# Tuning a minibinder against a Sel1 repeat protein

The target is a Sel1 repeat family protein from Actinomycetes, possibly a single domain of it: MPTRVMPRQERIDGFLSSGRSAAQAGDWAAASLAWIEAAKLGSVEGANLVSRVAAPQLKRSADAGDVEAQAALAGIVMDYYDESALPRAVQYATQAAASGNAHAQRTLGFMYERGLGVEQNLQRAVELWRQASHGGDGYAAFNLAGLHIRGDVPLANEDECLQLLTVAARRGVLEAGAVLGDRLGAVDRDEEALTWILWAAERGYVDAMFAAGCWYRDGIGTLRNEVQAMRWYFTMLDHGSGDGVHEAIQLAKAGMTDEQIREAARLAGREADGEVTIQTLDALRHP

The starting design is a 90-residue minibinder: MFDEERLAEASRDPERFARFMRELRRRLFEENGLDFDNIDNAGPAGNAQAVLRQYLEDLLDRSRGDPELQALAYRLHRLLREYEKEHGQH

Predicted structure:
């Protein structure tokens, strides 16, 4: 039986708890990272914990020279504070990056790439992101690949781009898995591509859910499977996207049974949408 | 800040959405007294993306019988995802 994507609230609760545990241990950098993840999922409680609880503690440690605190605080200032604090973010990122902190090297690289608090400098951004990637930062590898994909700074070749995307995905960057799958599919490595698409979809990345749905519908990298296609289209609804609804209806009209529709809805945890789909199909047949 | 008329206007294109997000961020800063130089005096202040995302999730839950509100919530979710992509991963 395929495993259901973990519900958003359950993921939020886990991050809130993990952050609280880190805070109780006095590890405010770890606490802030967990609470930021909760905030990214829509937890206002997580966001408030970052700005109200973690940031004051981090500022004291960062001003005292703590490299991990400097790295964490640079990112927090950029996302949680007014642009007037941007020079402080640059200062913290520069200090921590100089000490070899990979996360801070990524953040400083972003600042140079966008000209945030510093004069824009793509060469400096590339140097910092290569350092960060070498130090294990998956988002730095993803950002480097992004420069090539957008045409801003060419990599040596497509194989280097695929390698950077693979490194980023193996380090947990869901967006990299989806982009990697897309580019592998473009060179007819469909089974490998689908593996990465499903990897990202199973972890909640909505663009990968849509791709998974379409690839199961069309039998790309897999045998055609309408139940799995519709399961992924329905799952998108829990991730802020209604883009799968039209595709689910078209798939049902193409010949799915009511039993198949109900199974797809059950696998997605959206039984009510399965019933609406069946009712919609009945209405189209008996106007 | 979160009335349906303002949300509908913000949902019309990415530029309007970006202005809405800047205004939301400014208001959260002003209403909560968030000041990096006086960080110990800061009241509760959400990240603007988290505040909007939580509202949109609540809106989707309570609007199941209202297709127009559902569509608005999904449009705003899409705009928020694109806004977040423009900020990159720093």
């Amino acid at each position: 039986m395929p495993t259901r994507v973990m519900p958003r609230q359950e993921r939020i609760d886990g991050f809130l708890s993990s952050g609280r545990s880190a805070a109780q241990a006095g590890d405010w950098a770890a606490a802030s990272l967990a609470w930021i993840e909760a905030a990214k999922l829509g937890s206002v409680e997580g966001a408030n914990l970052v700005s109200r609880v973690a940031a004051p503690q981090l500022k004291r440690s960062a001003d005292a020279g703590d490299v991990e605190a400097q790295a964490a605080l640079a990112g927090i200032v950029m996302d949680y504070y007014d642009e007037s604090a941007l020079p402080r973010a640059v200062q913290y990122a520069t200090q921590a990056a100089a000490s070899g902190n990979a996360h801070a090297q990524r953040t400083l690289g972003f600042m140079y790439e966008r000209g945030l608090g510093v004069e824009q400098n793509l060469q400096r951004a590339v140097e910092l992101w290569r350092q960060a990637s070498h130090g294990g930062d998956g988002y730095a590898a993803f950002n480097l690949a992004g420069l090539h994909i957008r045409g801003d700074v060419p990599l040596a070749n497509e194989d280097e781009c695929l390698q950077l995307l693979t490194v980023a995905a193996r380090r947990g960057v869901l967006e990299a898995g989806a982009v990697l799958g897309d580019r592998l599919g473009a060179v007819d490595r469909d089974e490998e591509a689908l593996t990465w698409i499903l990897w990202a979809a199973e972890r909640g990345y909505v663009d990968a859910m849509f791709a998974a749905g379409c690839w199961y519908r069309d039998g790309i990298g897999t045998l055609r499977n309408e139940v799995q296609a519709m399961r992924w289209y329905f799952t998108m609804l829990d991730h802020g996207s209604g883009d799968g609804v039209h595709e689910a209806i078209q798939l049902a009209k193409a010949g799915m049974t009511d039993e198949q529709i109900r199974e797809a809805a059950r696998l997605a945890g959206r039984e009510a949408d399965g019933e609406v789909t069946i009712q919609t199909l009945d209405a189209l047949r008996h106007p | 800040m979160f009335d349906e008329e303002r949300l509908a206007e913000a949902s019309r294109d990415p530029e309007r959405f970006a202005r809405f997000m800047r205004e939301l961020r400014r208001r959260l800063f002003e209403e909560n007294g968030l000041d990096f130089d006086n960080i110990d005096n800061a009241g509760p202040a959400g990240n603007a993306q988290a505040v909007l995302r939580q509202y949109l999730e609540d809106l989707l839950d309570r609007s199941r019988g209202d297709p127009e509100l559902q569509a608005l919530a999904y449009r705003l979710h899409r705009l928020l995802r694109e806004y977040e992509k423009e900020h990159g991963q720093h």

The site is broad. The binder's helix 2 and the long loop after it lie around target Y80 and Y81, helix 3 crosses target A39 to V44, and helix 4 covers target L237 to D243. The binder's C-terminal tail reaches target M78, D79 and F110.

Every structure here, and the effect of every mutation, is computed rather than measured. Mutations are always in the binder. Each variant is built on and compared with the reference, the best design so far.

## Helix faces and flanking loops

A50Y+Y74R changes an alanine in helix 3 that rests on target A39, and a tyrosine in helix 4 that lies across target L237 and G240 to G242, hydrogen bonding to the L237 backbone. This variant is predicted to bind far worse. It cannot be placed reliably on the target, so its contacts are unknown. Crowding at position 50 and loss of the ring at 74 are both plausible causes.

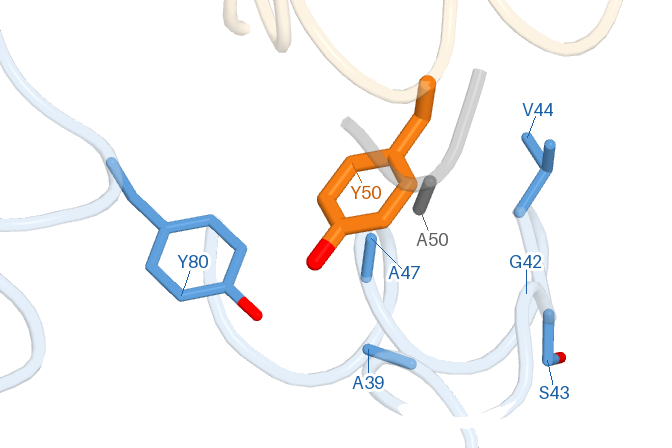
A50Y near target A39, V44 and Y80, with the old side chain gray, the new one orange and target residues blue. The close-ups each come from a single predicted structure, whose polar contacts are dashed; a bond that most other predictions lack is treated as absent in the text.

In Q54E+H90Y, the original glutamine touches target V44 and bonds to its backbone, while the terminal histidine sits among target G75, M78, T107 and F110 and bonds to D79. Predicted binding is about the same, so the starting design remains the reference. Binder E54 keeps the glutamine's contacts. Binder Y90 loses backbone bonds to target R106 and T107 but retains the packing and the D79 bond, suggesting that one polar ring can replace another here.

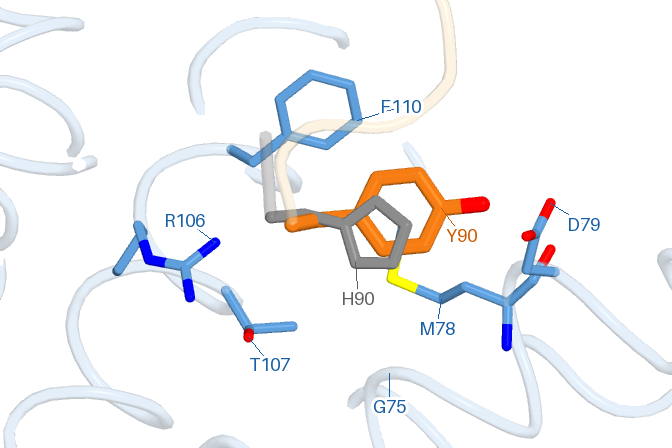
H90Y among target M78, D79, T107 and F110.

L34N replaces a loop leucine that leans on target Y81. The variant is predicted to bind better and becomes the reference. The asparagine touches the same tyrosine, while binder Y74 loses its bond to the target L237 backbone. These contacts do not explain the gain, though a small polar residue may suit the loop's shape or exposure.

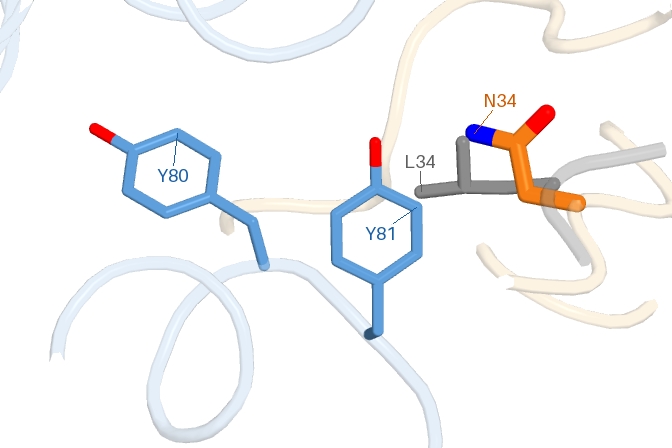
L34N beside target Y80 and Y81.

A42R lengthens a loop residue that only grazes target R52. The prediction hardly moves, and the alanine stays. The arginine also makes only glancing contact, although the backbones of binder G43 and P44 gain hydrogen bonds to target R52 and S51, respectively. The side chain is probably too peripheral for its positive charge to matter.

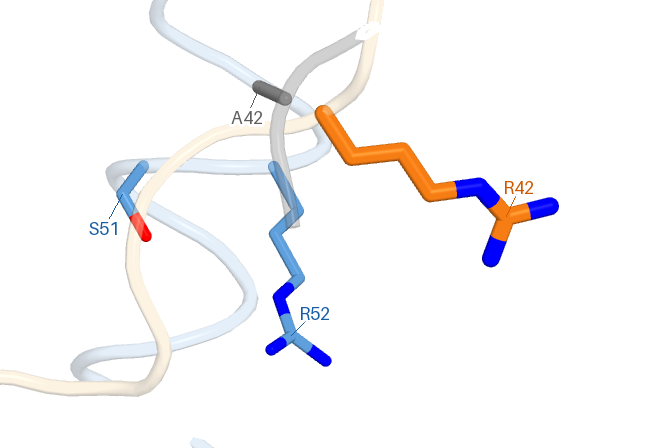
A42R near target S51 and R52.

## Polar contacts along the helices and tail

R53S+H77F alters an arginine in helix 3 that lies against target L41 and G42 and bonds to the K40 backbone, plus a histidine in helix 4 that covers target G240. The pair is predicted to bind worse. Binder S53 merely brushes target R8 and G42, whereas F77 still covers target G240 and binder Y74 regains its backbone bond. Losing the arginine's reach is a likely cost, but neither mutation is tested alone.

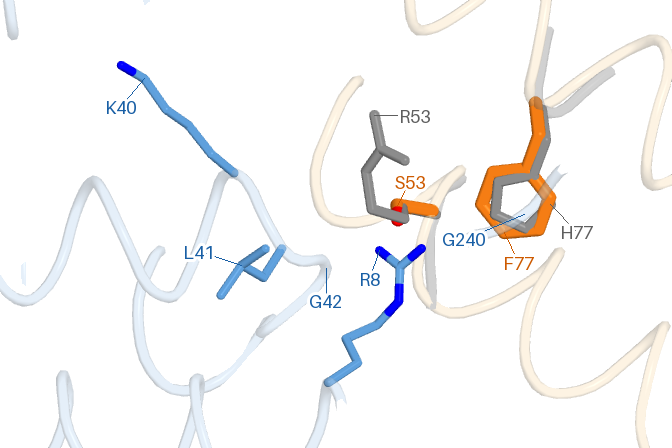
R53S+H77F with target R8, K40, L41, G42 and G240.

F36M+H90R changes the terminal histidine together with a loop phenylalanine nestled among target K59, L73, V77, Y81, A85, R88 and Y92. Modelled binding is worse, and the variant is dropped. The methionine no longer reaches target K59, L73 or Y81. Binder R90 forms a salt bridge with target D79 but leaves G75. Flexible chains may fill these pockets less well than rings, although the loss could come from either site.

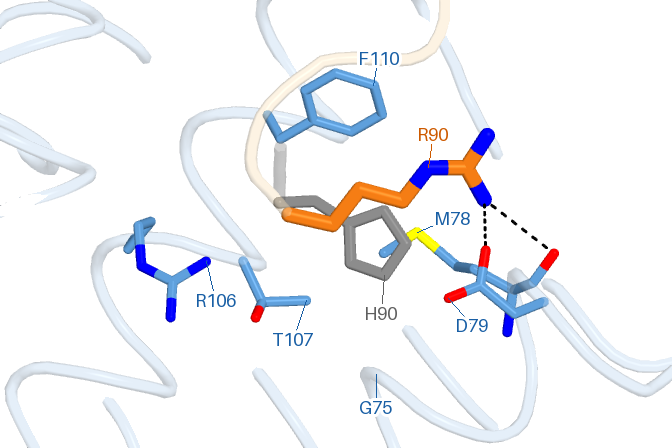
H90R among target G75, M78, D79 and F110.

A42P+R81E stiffens the loop near target R52 and reverses the charge of a helix 4 arginine that touches target V206 and bonds to the G240 backbone. The result is predicted to bind worse than the reference. The proline settles against target R52, to which the binder G43 backbone now bonds, but binder E81 makes no lasting contact. Glutamate cannot donate a hydrogen bond to a backbone carbonyl and may be repelled by target D207, though the proline could also contribute.

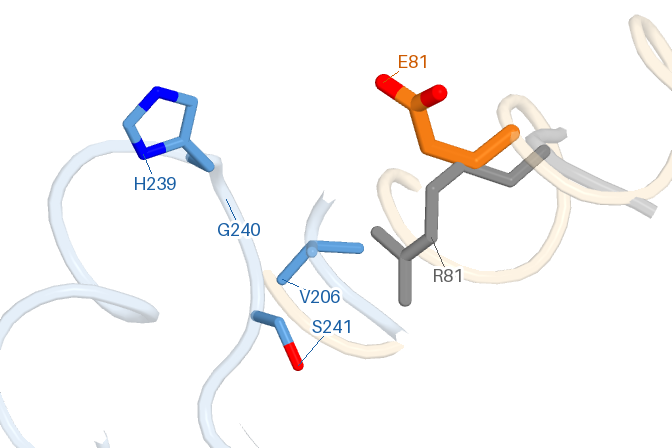
R81E near target V206, H239, G240 and S241.

A45Y+Q89V replaces a loop alanine resting on target Y80 and a tail glutamine resting on target Y139. Expected binding is essentially unchanged, and neither mutation is kept. Binder Y45 leaves target Y80 and only skims N48 and S51. Binder V89 keeps its packing and bonds through its backbone to target N143, so the glutamine's amide appears dispensable.

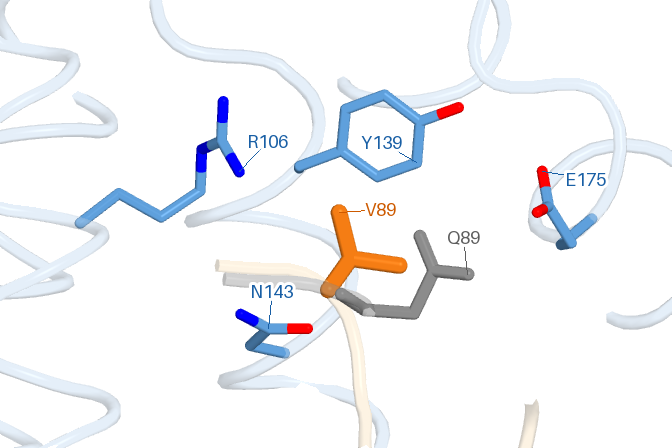
Q89V near target R106, Y139 and N143.

In N47T+H87E, the original asparagine lies against target Y80, and the histidine, at the end of helix 4, scarcely reaches target F110. The variant is predicted to bind about as well as the reference, which stands. Threonine preserves the packing. The backbones of binder E87 and G46 bond to target R114 and N48, and binder Y74 bonds to target L237 again, while binder H90 slips away from target G75. Extra hydrogen bonds may bring little when they replace bonds to water.

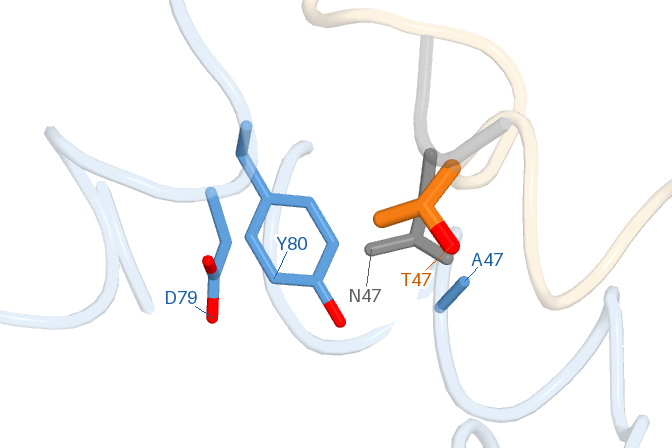
N47T beside target A47, D79 and Y80.

## Helices 3 and 4 and the interface rim

E57Y+R81H removes a helix 3 glutamate's salt bridge with target R8 and changes the arginine that contacts target V206 and G240. This combination is predicted to bind better, and both mutations join L34N in the reference. Binder Y57 still touches target R8, now also lies on H239 and G240, and bonds to the H239 backbone. Binder H81 fits against target Y205, V206 and D207, hydrogen bonding to the aspartate. Both rings reach more of the target, a plausible source of the gain, but this variant cannot separate their effects.

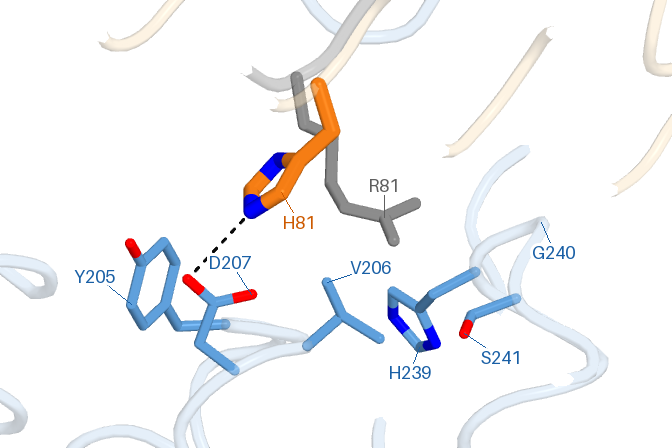
R81H with target Y205, V206, D207 and G240.

G88S adds a side chain to a tail glycine in faint contact with target F110. It makes no real difference to predicted binding and is not carried forward. The serine finds no stable partner, which suggests that this position serves mainly as a linker.

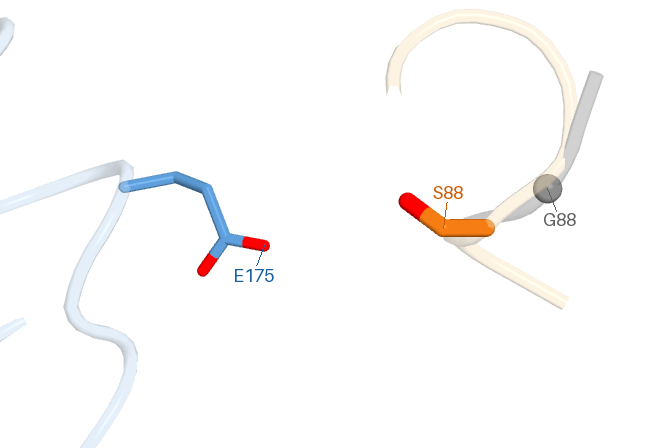
G88S shown with target E175.

F29I swaps a helix 2 ring that spans target Y80, Y81 and D82 for a branched aliphatic side chain. Computed binding stays level, leaving the reference in place. The isoleucine reaches only target D82. Binder N34 comes back into contact with target Y81, while binder N47 loses a bond to the target D79 backbone. The ring's wider coverage seems to contribute little.

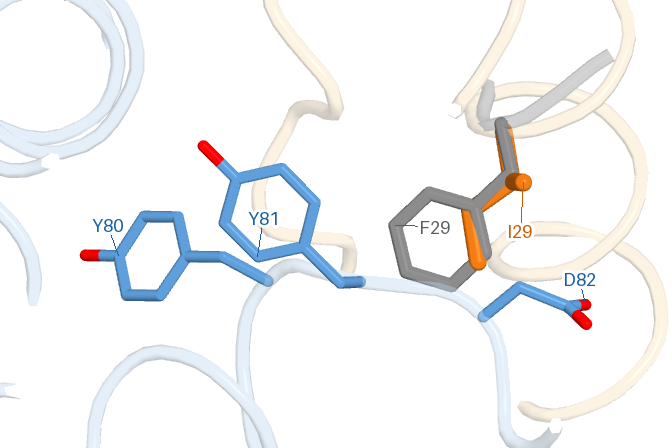
F29I beside target Y80, Y81 and D82.

F29I+H81R repeats that swap and restores arginine in place of the histidine lying on target Y205, V206 and D207. Binding is again predicted to be about the same, and the reference holds. The isoleucine behaves as before, and the arginine returns to target V206 and the G240 backbone. Binder N47 and Y57 lose their bonds to the target backbone. Since F29I alone is neutral, histidine and arginine look interchangeable at position 81, which points to E57Y as the main source of the earlier gain.

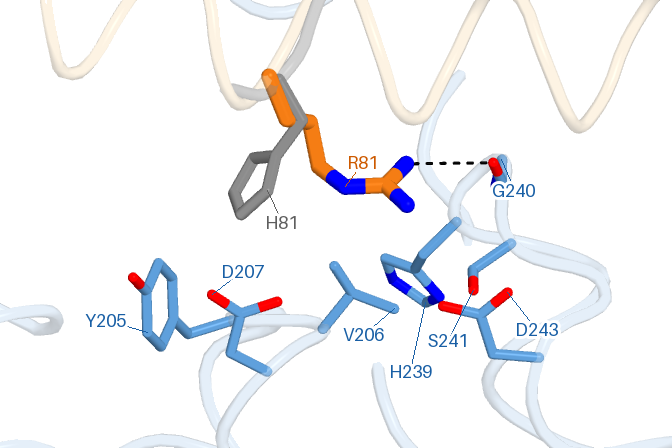
H81R with target Y205, V206, D207 and G240.

## Helix 3 and the loop before it

Q54E, now on its own, puts a charge on the residue that touches target V44 and bonds to its backbone. The variant is predicted to bind neither better nor worse, so glutamine stays. Glutamate makes the same contacts, while binder N34 meets target Y81 and the binder Q89 backbone bonds to target R106. Either side chain can accept a hydrogen bond, which is probably what position 54 requires.

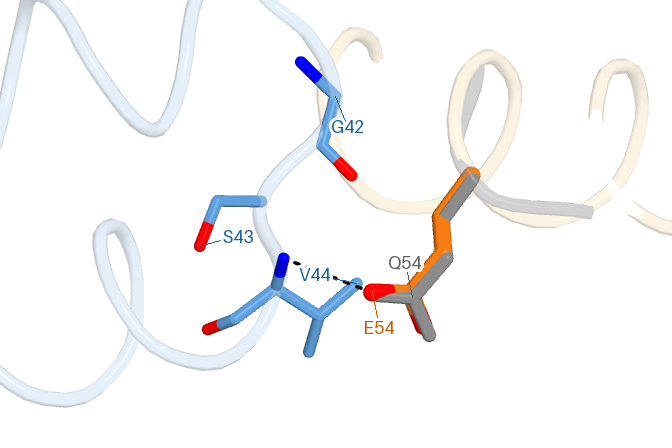
Q54E next to target G42, S43 and V44.

Y57S keeps a hydroxyl but removes the ring that spans target R8, H239 and G240. Predicted binding is worse, and the tyrosine is retained. Serine hydrogen bonds to target R8 but cannot reach H239 or G240. The original glutamate also engaged only that arginine, so the tyrosine's advantage likely comes from bridging to this second patch.

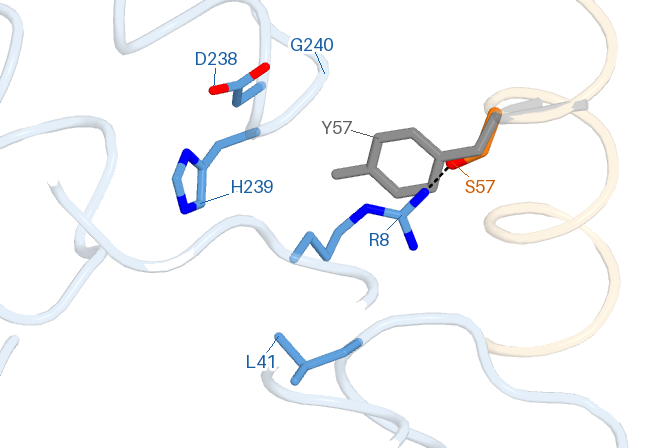
Y57S near target R8, H239 and G240.

P44E places an acid where a loop proline rests against target R52. Modelled binding is much the same, and the reference is unchanged. The glutamate only grazes target N48 and R52, and the binder A45 backbone gains a bond to target N48. No salt bridge forms, perhaps because an exposed, flexible glutamate is well satisfied by water.

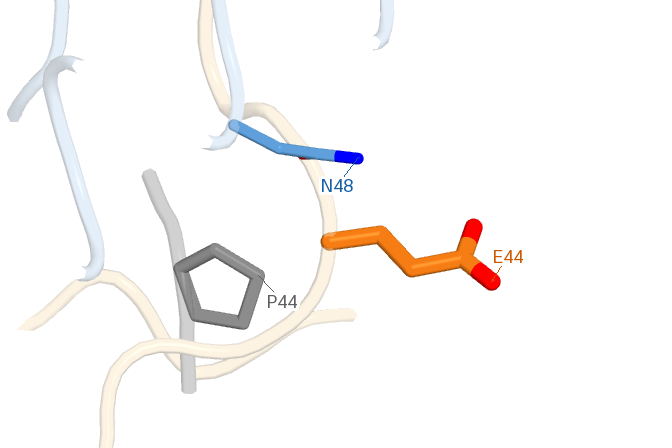
P44E near target N48, with the old binder laid onto the new pose.

A50V modestly enlarges the alanine that sits on target A39. This variant is predicted to bind on a par with the reference and is not adopted. Valine extends the packing to target G42, V44 and A47. Binder A45 gains contacts with target A47 and N48, but binder N47 loses its bond to target D79. There appears to be room for a small branched residue, with no net reward for filling it.

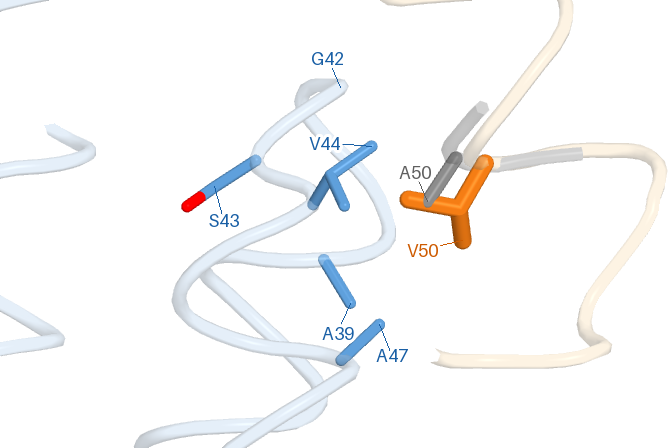
A50V among target A39, G42, V44 and A47.

## The whole interface

The best design carries L34N+E57Y+R81H and is predicted to bind far better than the start, with a confidently modelled interface: MFDEERLAEASRDPERFARFMRELRRRLFEENGNDFDNIDNAGPAGNAQAVLRQYLYDLLDRSRGDPELQALAYRLHRLLHEYEKEHGQH

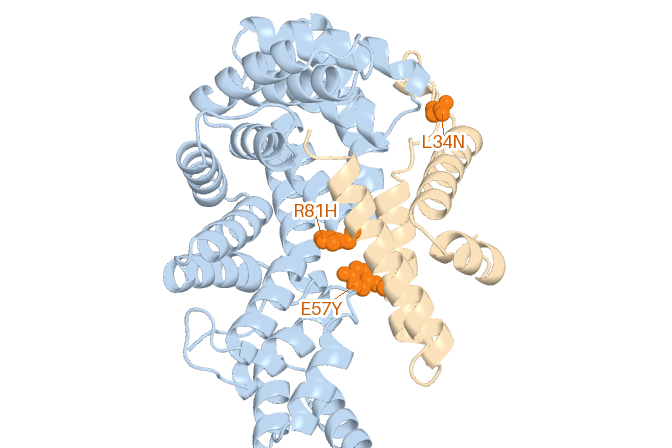
The whole final complex, with the target pale blue, the binder pale orange and the side chains changed by L34N+E57Y+R81H as orange spheres.

The predictions favor a binder that covers the target's H239 and G240 region. Tyrosine at binder position 57 has the clearest support, linking that patch to target R8, with binder Y74 and H77 also lying on target G240. Position 81 suits a hydrogen bond donor, either histidine or arginine. In the loop, asparagine is preferred to leucine at 34, for reasons the contacts leave open.

Paired mutations more tentatively favor keeping binder F36 in its largely hydrophobic pocket, the long R53 against the target backbone, and a polar ring at 90 beside target D79. Position 54 accepts an amide or an acid, and positions 29, 44 and 88 tolerate the substitutions tried.

The predictions argue against shortening position 57 to serine. With the caution due to mutations tested only in pairs, they also discourage a short residue at 53, an acid at 81, a bulky ring at 50, and flexible chains in place of the rings at 36, 74 and 90.